Mutating an antibody Fv against a DUF3791 protein

The target is a DUF3791 domain-containing protein from Bacteroidales. The site is mostly helical, with adjoining loops, and mixes hydrophobic, polar and charged side chains.

Target sequence: MSRDKYNMLQYTVALVSEFSAHFGISQQQALNYLVRFKGLAHLEEFYNILHTHSFNDSIDALAKVCRNNGGRL

Starting antibody Fv: VH: EVQLVESGGALVQPGRSLRLSCAASGFTFSDYNMHWVRQAPGKGLEWVSGITWAGNPIGYADSVKGRFTISRDNAKNSLYLQVNSLRAEDTALYYCVKLREYDDDYFNPGQYFDYWGQGTLVTVSS VL: DIVMTQFPLSLPVTPGEPASISCRSSQSLLLADLYNLLDWYLQKPGQSPQLLIYLASNRASGVPDRFSGSGSGTDFTLKISRVEAEDVGVYYCMQYYRKETFGQGTRLEIK

This is the structural model for those sequences.
């Protein structure tokens, strides 16, 4: 596993945990929601930008992407 | 039981426009994201566009972007596709498609098309 | 766009024998090292498509266990352990890692 892939996975785990806490749902529920409504694919595509933002800014961006893809959070 | 009934397909010349409709019943239409998928005669499936439960377009296939507009009227349980500047390659059976149910599986990661209409045929020919 | 390539395009099978259909994507469909965002659909003659497999390997409700999906990343396989007459139709893989795209289809026929 490359260093960049490892760093992105570690960021993903942290962001899923923060998303879970923000919306008051389990971490599994947060992961499943982000996968289902394309939030996590967005994170992987734009990781180089998103990881420089605060977790709150990244959560807001992911929530908006998910809503634009039919999510309700 | 879920029913999706498409209409509005016709034989038209290139450059003309049509409005495709899909009448939905058997579920709470306003709770569900909806999609259009098309199939050219004797060919495979092509996703065309999707729209959220709230009426915001999710996106368009590159082959139709700028020419097609998806919309819905939740009060009429209806999904629409405005198809403008029609080309020969738009000839297809157009399916109205419902995404999976919003139930205890709302947080399930799978996202798939669980009910399809029977399609409405658009033929673009000079 | 992600290009989905199926092979074979035509698959004649003797009833009772196994069948195997392959799907290859132009990029990895594996999200977060956990989920392959690939589904399989069957379109029986004269019918609309129906879901068989979601997330590469999960059978949809009511799908017989003779159907199985496997694979990860760019290479995926749908297998039918014993083909029955009712399995005739066109099989499509579909990715939704990006905007949804389907493979060109594999026509399964009884020979």
């Amino acid at each position: 596993m490359s260093r960049d892939k490892y760093n992105m996975l570690q960021y993903t785990v942290a962001l899923v945990s923060e998303f879970s806490a923000h919306f008051g749902i389990s971490q599994q529920q947060a992961l499943n929601y982000l996968v289902r409504f394309k939030g996590l694919a967005h994170l992987e595509e734009f990781y180089n930008i998103l990881h420089t933002h605060s977790f709150n800014d990244s959560i807001d961006a992911l929530a908006k992407v998910c809503r634009n893809n039919g999510g309700r959070l | 039981e879920v029913q999706l009934v498409e209409s509005g397909g016709a034989l038209v010349q290139p450059g003309r426009s049509l409005r495709l409709s899909c009448a939905a019943s058997g579920f709470t239409f306003s709770d569900y994201n909806m999609h259009w998928v098309r199939q050219a005669p004797g060919k495979g499936l092509e996703w065309v566009s999707g729209i959220t439960w709230a009426g915001n377009p999710i996106g368009y296939a590159d082959s139709v972007k700028g020419r097609f507009t998806i919309s819905r009227d939740n009060a009429k349980n209806s999904l629409y596709l405005q198809v403008n500047s029609l080309r020969a390659e738009d000839t297809a059976l157009y399916y109205c498609v419902k995404l999976r149910e919003y139930d205890d599986d709302y947080f399930n990661p799978g996202q798939y098309f669980d009910y399809w209409g029977q399609g409405t045929l658009v033929t673009v020919s000079s | 766009d992600i290009v989905m390539t199926q092979f074979p395009l035509s698959l004649p099978v003797t009833p009772g024998e196994p069948a195997s259909i392959s799907c290859r994507s132009s990029q990895s469909l594996l999200l977060a090292d956990l989920y392959n965002l690939l589904d399989w659909y069957l379109q029986k003659p004269g019918q609309s498509p129906q879901l068989l497999i979601y997330l590469a390997s999960n059978r949809a409700s009511g799908v017989p266990d003779r159907f199985s999906g496997s694979g990860s990343g760019t290479d995926f396989t749908l297998k039918i352990s014993r083909v029955e007459a009712e399995d005739v139709g066109v099989y499509y893989c579909m990715q939704y890692y990006r905007k949804e795209t389907f493979g060109q289809g594999t026509r399964l026929e009884i020979k």

Residues are numbered sequentially along each chain, not by an antibody scheme. All structures and binding outcomes here are computed, and none has been checked by experiment. Each trial mutates the best design so far, called the current lead.

The first trial pairs heavy-chain T52W in CDR-H2 with light-chain L34Q in CDR-L1, and as far as predicted binding goes, the pair is highly detrimental. Heavy-chain T52 rests against target G70, while light-chain L34 only grazes target L31. The variant cannot be placed reliably on the target. Tryptophan may be too large to sit so near the target's backbone, but the two mutations cannot be judged separately.

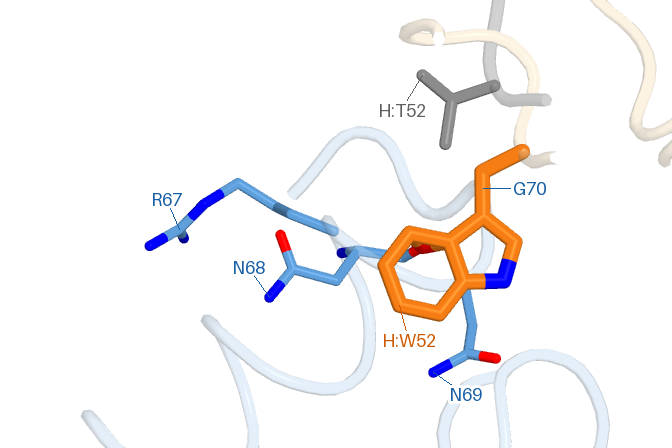
Heavy-chain T52W near target R67, N68, N69 and G70, with the old side chain gray, the new one orange and target residues blue. In every panel, a dashed line is a polar contact in that particular model; the discussion ignores those that don't recur across predictions.

The next variant carries light-chain A32L in CDR-L1 and K99R in CDR-L3, and it seems from the prediction to bind about as strongly as the current lead. The alanine's backbone hydrogen bond to target E44 gives way to leucine packing against target L9 and L40, and heavy-chain F107 loses its backbone hydrogen bond to target N32. Light-chain position 99 makes no lasting contact either way. The new hydrophobic contact may simply offset the lost bonds, and neither mutation is kept.

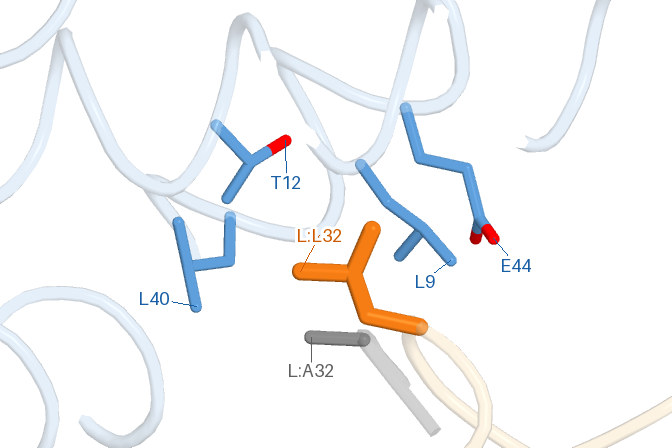
Light-chain A32L with target L9, T12, L40 and E44.

Applied to the current lead, light-chain D33W in CDR-L1 is predicted to be binding-neutral. Aspartate forms a salt bridge with target K5 and lies against target L9, whereas tryptophan keeps only the packing. The salt bridge therefore looks dispensable, and the lead is unchanged.

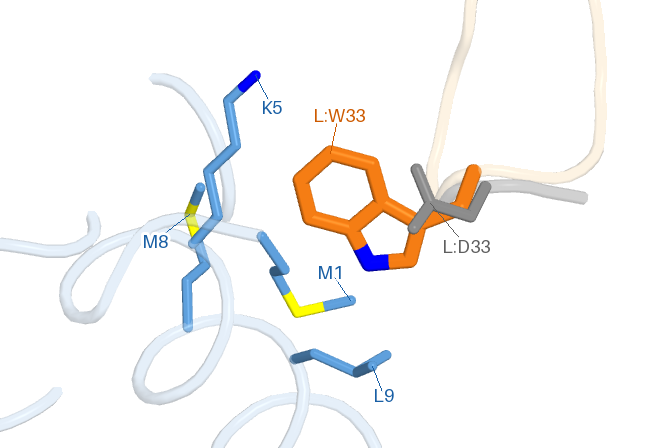
Light-chain D33W with target M1, K5, M8 and L9.

For the heavy-chain F107Y variant, mutated in CDR-H3, the predicted affinity improves greatly. Phenylalanine packs against target Q29 and Y33 and makes a backbone hydrogen bond to target N32. Tyrosine keeps the bond but loses that packing, while heavy-chain Y102 gains contact with target R72. The added hydroxyl may suit these polar surroundings or help the loop settle differently, though the contacts do not explain so large a gain. This variant becomes the current lead.

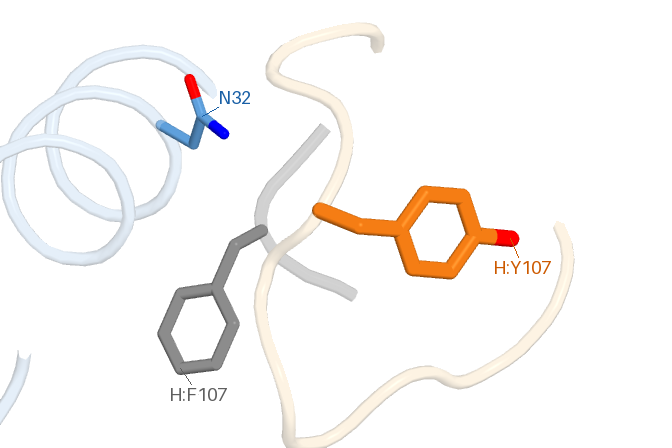
Heavy-chain F107Y beside target N32, with the old binder laid onto the new pose.

Think of heavy-chain P109F, also in CDR-H3, as a large downgrade to predicted binding. Proline sits against target N32 and V35, but phenylalanine retains only N32. Heavy-chain E101 loses its backbone hydrogen bond to target R36 and heavy-chain Y102 leaves target R72, although hydrogen bonds to target G70 and K38 appear elsewhere. The compact, rigid proline probably supports a loop shape that fits this helix, and it stays.

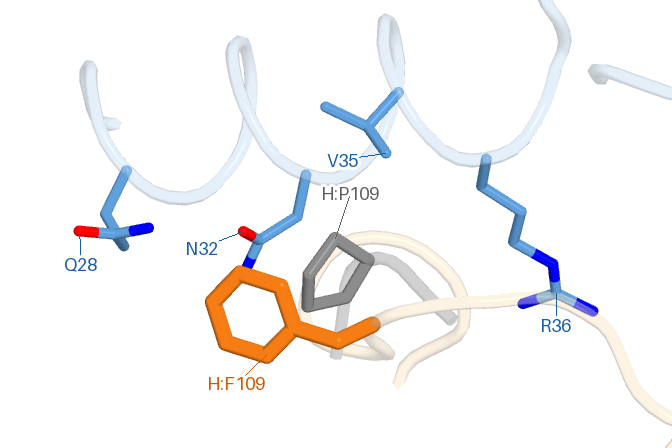
Heavy-chain P109F with target Q28, N32, V35 and R36.

With heavy-chain P57G in CDR-H2 and E101W in CDR-H3, the computed affinity sinks far below that of the current lead. Heavy-chain position 57 only brushes target N68, before and after. The tryptophan packs against target F37 and R72, but the backbone hydrogen bond from its position to target R36 disappears. So do the contact of heavy-chain I58 with target N69 and the backbone bond from heavy-chain D105 to target Q29. Either the glycine's flexibility or the tryptophan's bulk could be unsettling the loops, and both are dropped.

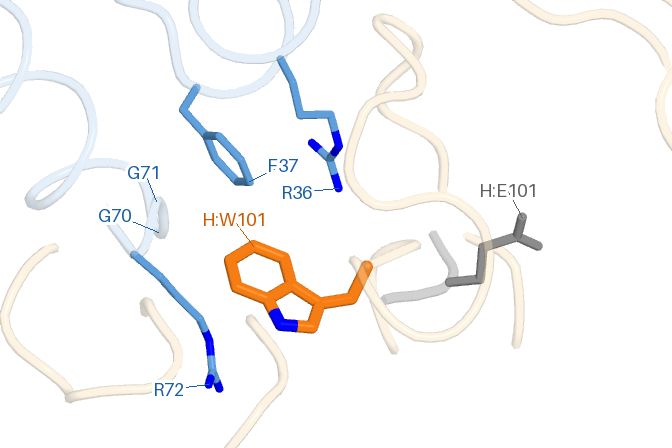
Heavy-chain E101W with target R36, F37, G70, G71 and R72.

Heavy-chain I58P in CDR-H2 comes with light-chain Y35L in CDR-L1, and for modelled binding the combination is severely detrimental. In the lead, the isoleucine lies against target N69 and the tyrosine against target L31 and V35. The variant yields no trustworthy complex, so its contacts cannot be read. Proline could distort the backbone and leucine offers less surface than tyrosine, but this trial cannot separate those effects.

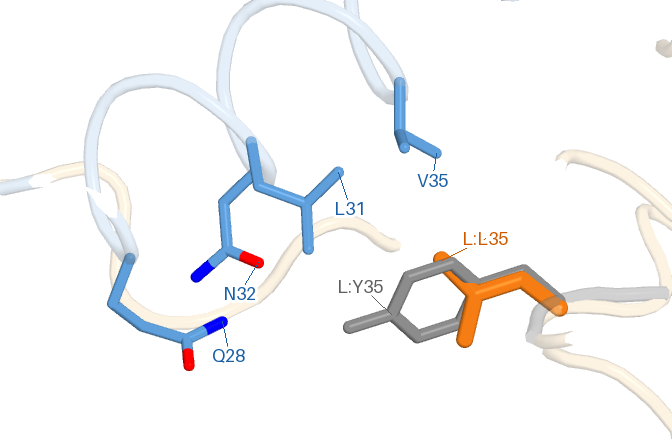
Light-chain Y35L with target Q28, L31, N32 and V35.

A variant with heavy-chain L99E in CDR-H3 and light-chain L29F in CDR-L1 seems, as modelled, to bind more strongly than the current lead. Neither leucine has a persistent target contact. The new glutamate forms a salt bridge with target R36, while the phenylalanine just reaches target E44. Elsewhere, packing is gained on target M8, Q29 and F37, and some contacts with target Y33, V35 and R36 are lost. An acid makes chemical sense here because target R36 lies close to another positive charge, heavy-chain R100. That is a plausible source of the gain, although neither mutation is tested alone. Both pass into the current lead.

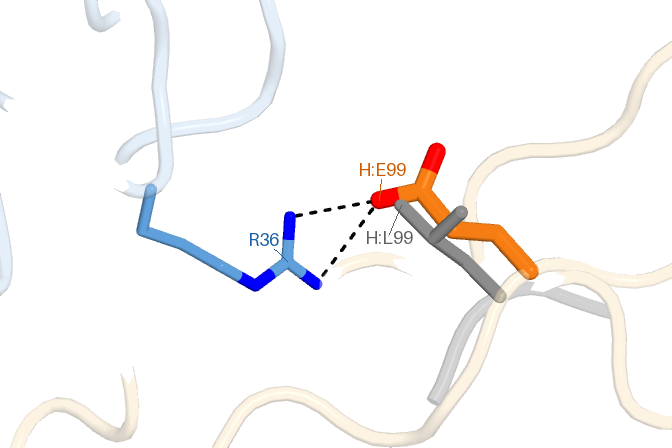
Heavy-chain L99E beside target R36.

Applied to this new lead, heavy-chain W53Q in CDR-H2 is computed to be binding-neutral. Tryptophan packs against target G70 and R72 and hydrogen-bonds to the G70 backbone, whereas glutamine hardly meets either residue. The contacts do not explain why this loss costs so little, a reminder that a well-connected residue need not be essential. The lead keeps its tryptophan.

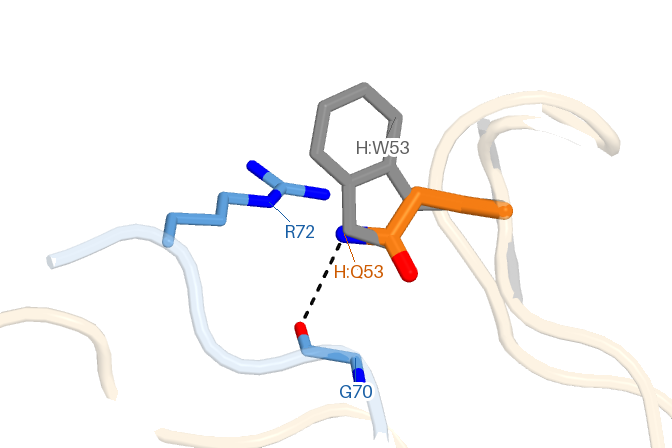
Heavy-chain W53Q with target G70 and R72.

For the heavy-chain N33K variant, mutated in CDR-H1, the predicted affinity holds steady. Lysine preserves the asparagine's hydrogen bond to the backbone of target N69 and adds packing on target N69 and G70. CDR-H3 also gains contacts with target Y33, R36 and L73. The cost of confining a long, charged side chain may cancel these additions, and the mutation is not adopted.

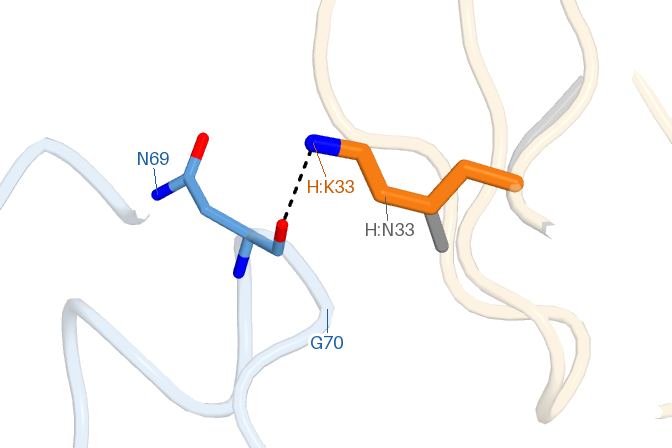
Heavy-chain N33K with target N69 and G70.

Think of heavy-chain Y102R in CDR-H3 as a neutral mutation for predicted binding. Tyrosine touches target F37 and R72, while arginine keeps only R72 and brings a like charge close to it. New packing by heavy-chain R100 on target R36, and by heavy-chain Y106 on target Y33 and L73, may compensate. The tyrosine remains.

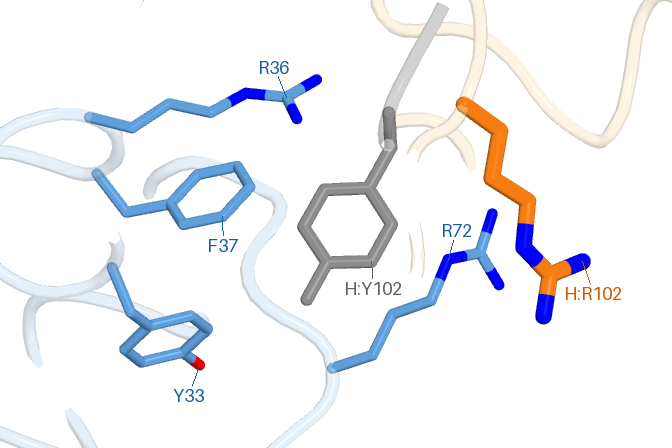
Heavy-chain Y102R with target Y33, R36, F37 and R72.

With light-chain Y35L in CDR-L1 and K99A in CDR-L3, the affinity is expected to stay level with that of the current lead. In this lead, the tyrosine hydrogen-bonds to target Q28 and N32 and packs against target L31 and V35. Leucine keeps only the V35 contact, and alanine gives up the lysine's faint touch on target K38. Neighboring CDR-L1 residues both gain and lose packing. Neither mutation is kept, but the tolerance of leucine points to heavy-chain I58P as the likelier cause of the earlier loss, with the caution that the lead and the partner mutation both differ.

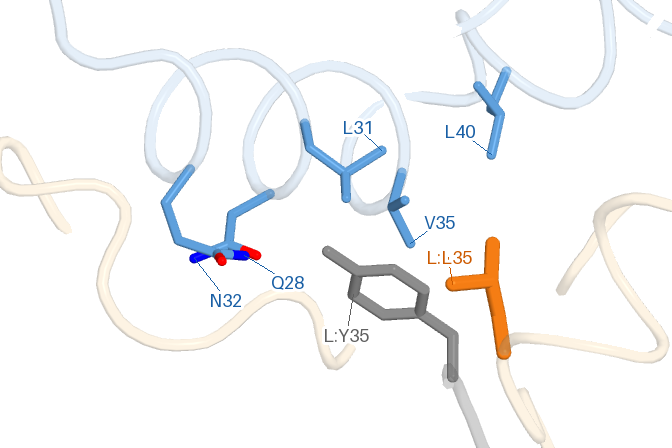
Light-chain Y35L with target Q28, L31, N32, V35 and L40.

Light-chain Y35R in CDR-L1 together with R98Y in CDR-L3 is, as far as predicted binding goes, strongly detrimental. Arginine at light-chain position 35 holds none of the tyrosine's contacts. Light-chain R98 forms salt bridges with target E44 and E45 and a hydrogen bond to the backbone of target A41, whereas its replacement merely skims A41. The antibody also shifts on the target. Removing a positive charge from an acidic patch and placing one beside hydrophobic residues could each do harm, so neither takes the blame alone. Both are discarded.

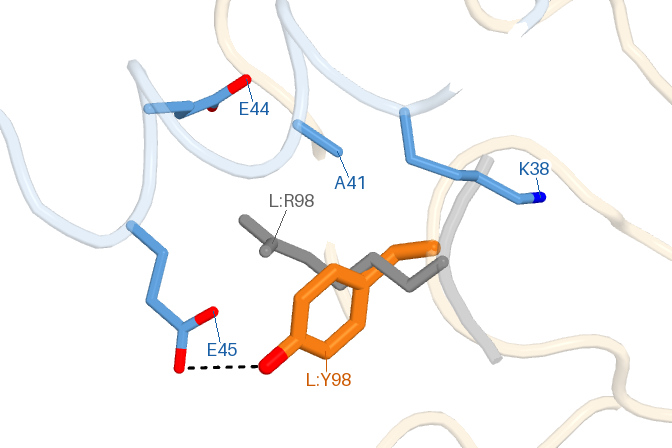
Light-chain R98Y with target K38, A41, E44 and E45.

The heavy-chain Y102H variant appears in the prediction to bind about as strongly as the current lead. The smaller ring stays against target R72 but loses target F37, and heavy-chain Y107 loses its packing on target Q29. Since arginine and histidine both give up F37 at no clear cost, that contact seems optional. The lead is unchanged.

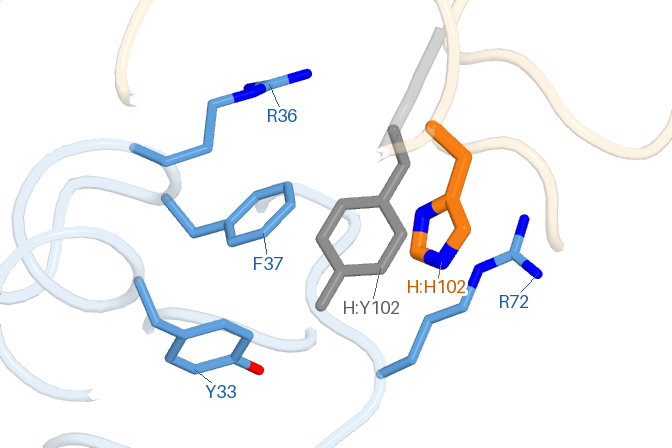
Heavy-chain Y102H with target Y33, R36, F37 and R72.

Applied to the current lead, heavy-chain N108Y in CDR-H3 is modelled as binding-neutral. Asparagine has no stable target contact, and tyrosine only grazes target N32. Heavy-chain P109 gains packing on target R36, while light-chain L30 loses it on target T12. The larger side chain apparently finds little to engage, and it is not carried forward.

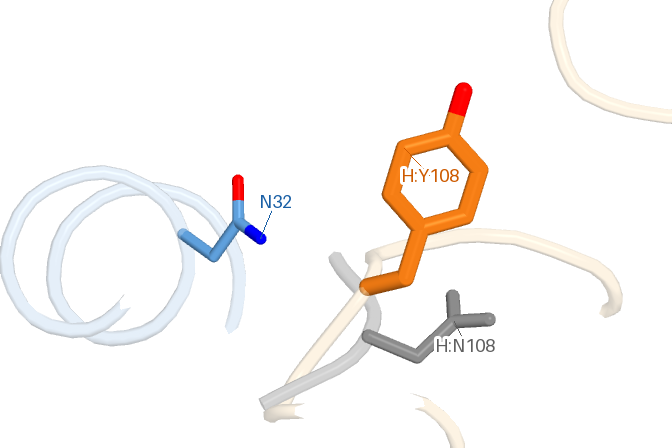
Heavy-chain N108Y beside target N32.

The best design overall carries heavy-chain L99E and F107Y with light-chain L29F. It is predicted to bind far better than the starting antibody, and its interface is modelled with confidence.

Final sequence: VH: EVQLVESGGALVQPGRSLRLSCAASGFTFSDYNMHWVRQAPGKGLEWVSGITWAGNPIGYADSVKGRFTISRDNAKNSLYLQVNSLRAEDTALYYCVKEREYDDDYYNPGQYFDYWGQGTLVTVSS VL: DIVMTQFPLSLPVTPGEPASISCRSSQSFLLADLYNLLDWYLQKPGQSPQLLIYLASNRASGVPDRFSGSGSGTDFTLKISRVEAEDVGVYYCMQYYRKETFGQGTRLEIK

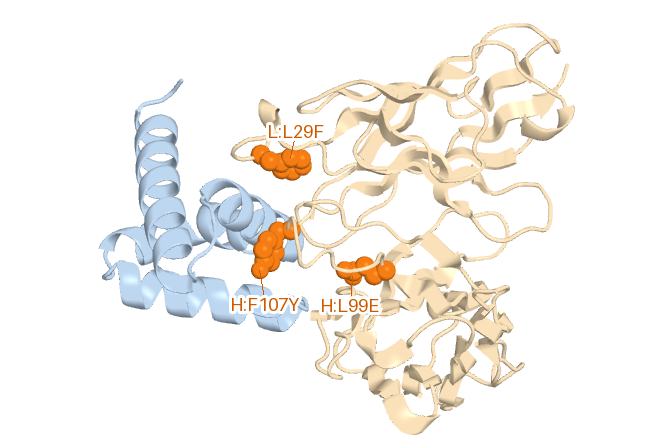
The whole final complex, with the target pale blue, the binder pale orange and the side chains that differ from the start as orange spheres.

Against this target, the predictions favor a CDR-H3 with tyrosine at heavy-chain 107, which in the final design lies against target Q29, N32 and Y33, and proline at heavy-chain 109 against target V35. They also appear to favor matched charges: glutamate at heavy-chain 99 for target R36, and arginine at light-chain 98 for target E44 and E45, though both inferences rest on paired mutations. Light-chain E100 pairs with target K38, and light-chain L30, L31 and Y97 cover the hydrophobic surface around target L40, but these positions are untested. Light-chain 35 seems to suit an uncharged side chain, tyrosine or leucine, that reaches target V35. Heavy-chain T52 and I58 supply modestly sized side chains against target N69 and G70.

The predictions tolerate the substitutions tried at heavy-chain 33, 53, 102 and 108 and light-chain 32, 33 and 99, without rewarding them. They disfavor phenylalanine at heavy-chain 109. On the weaker evidence of paired mutations, they also warn against tryptophan at heavy-chain 52 or 101, removing or adding a proline in CDR-H2, a positive charge at light-chain 35, and losing the arginine that faces the target's acidic patch.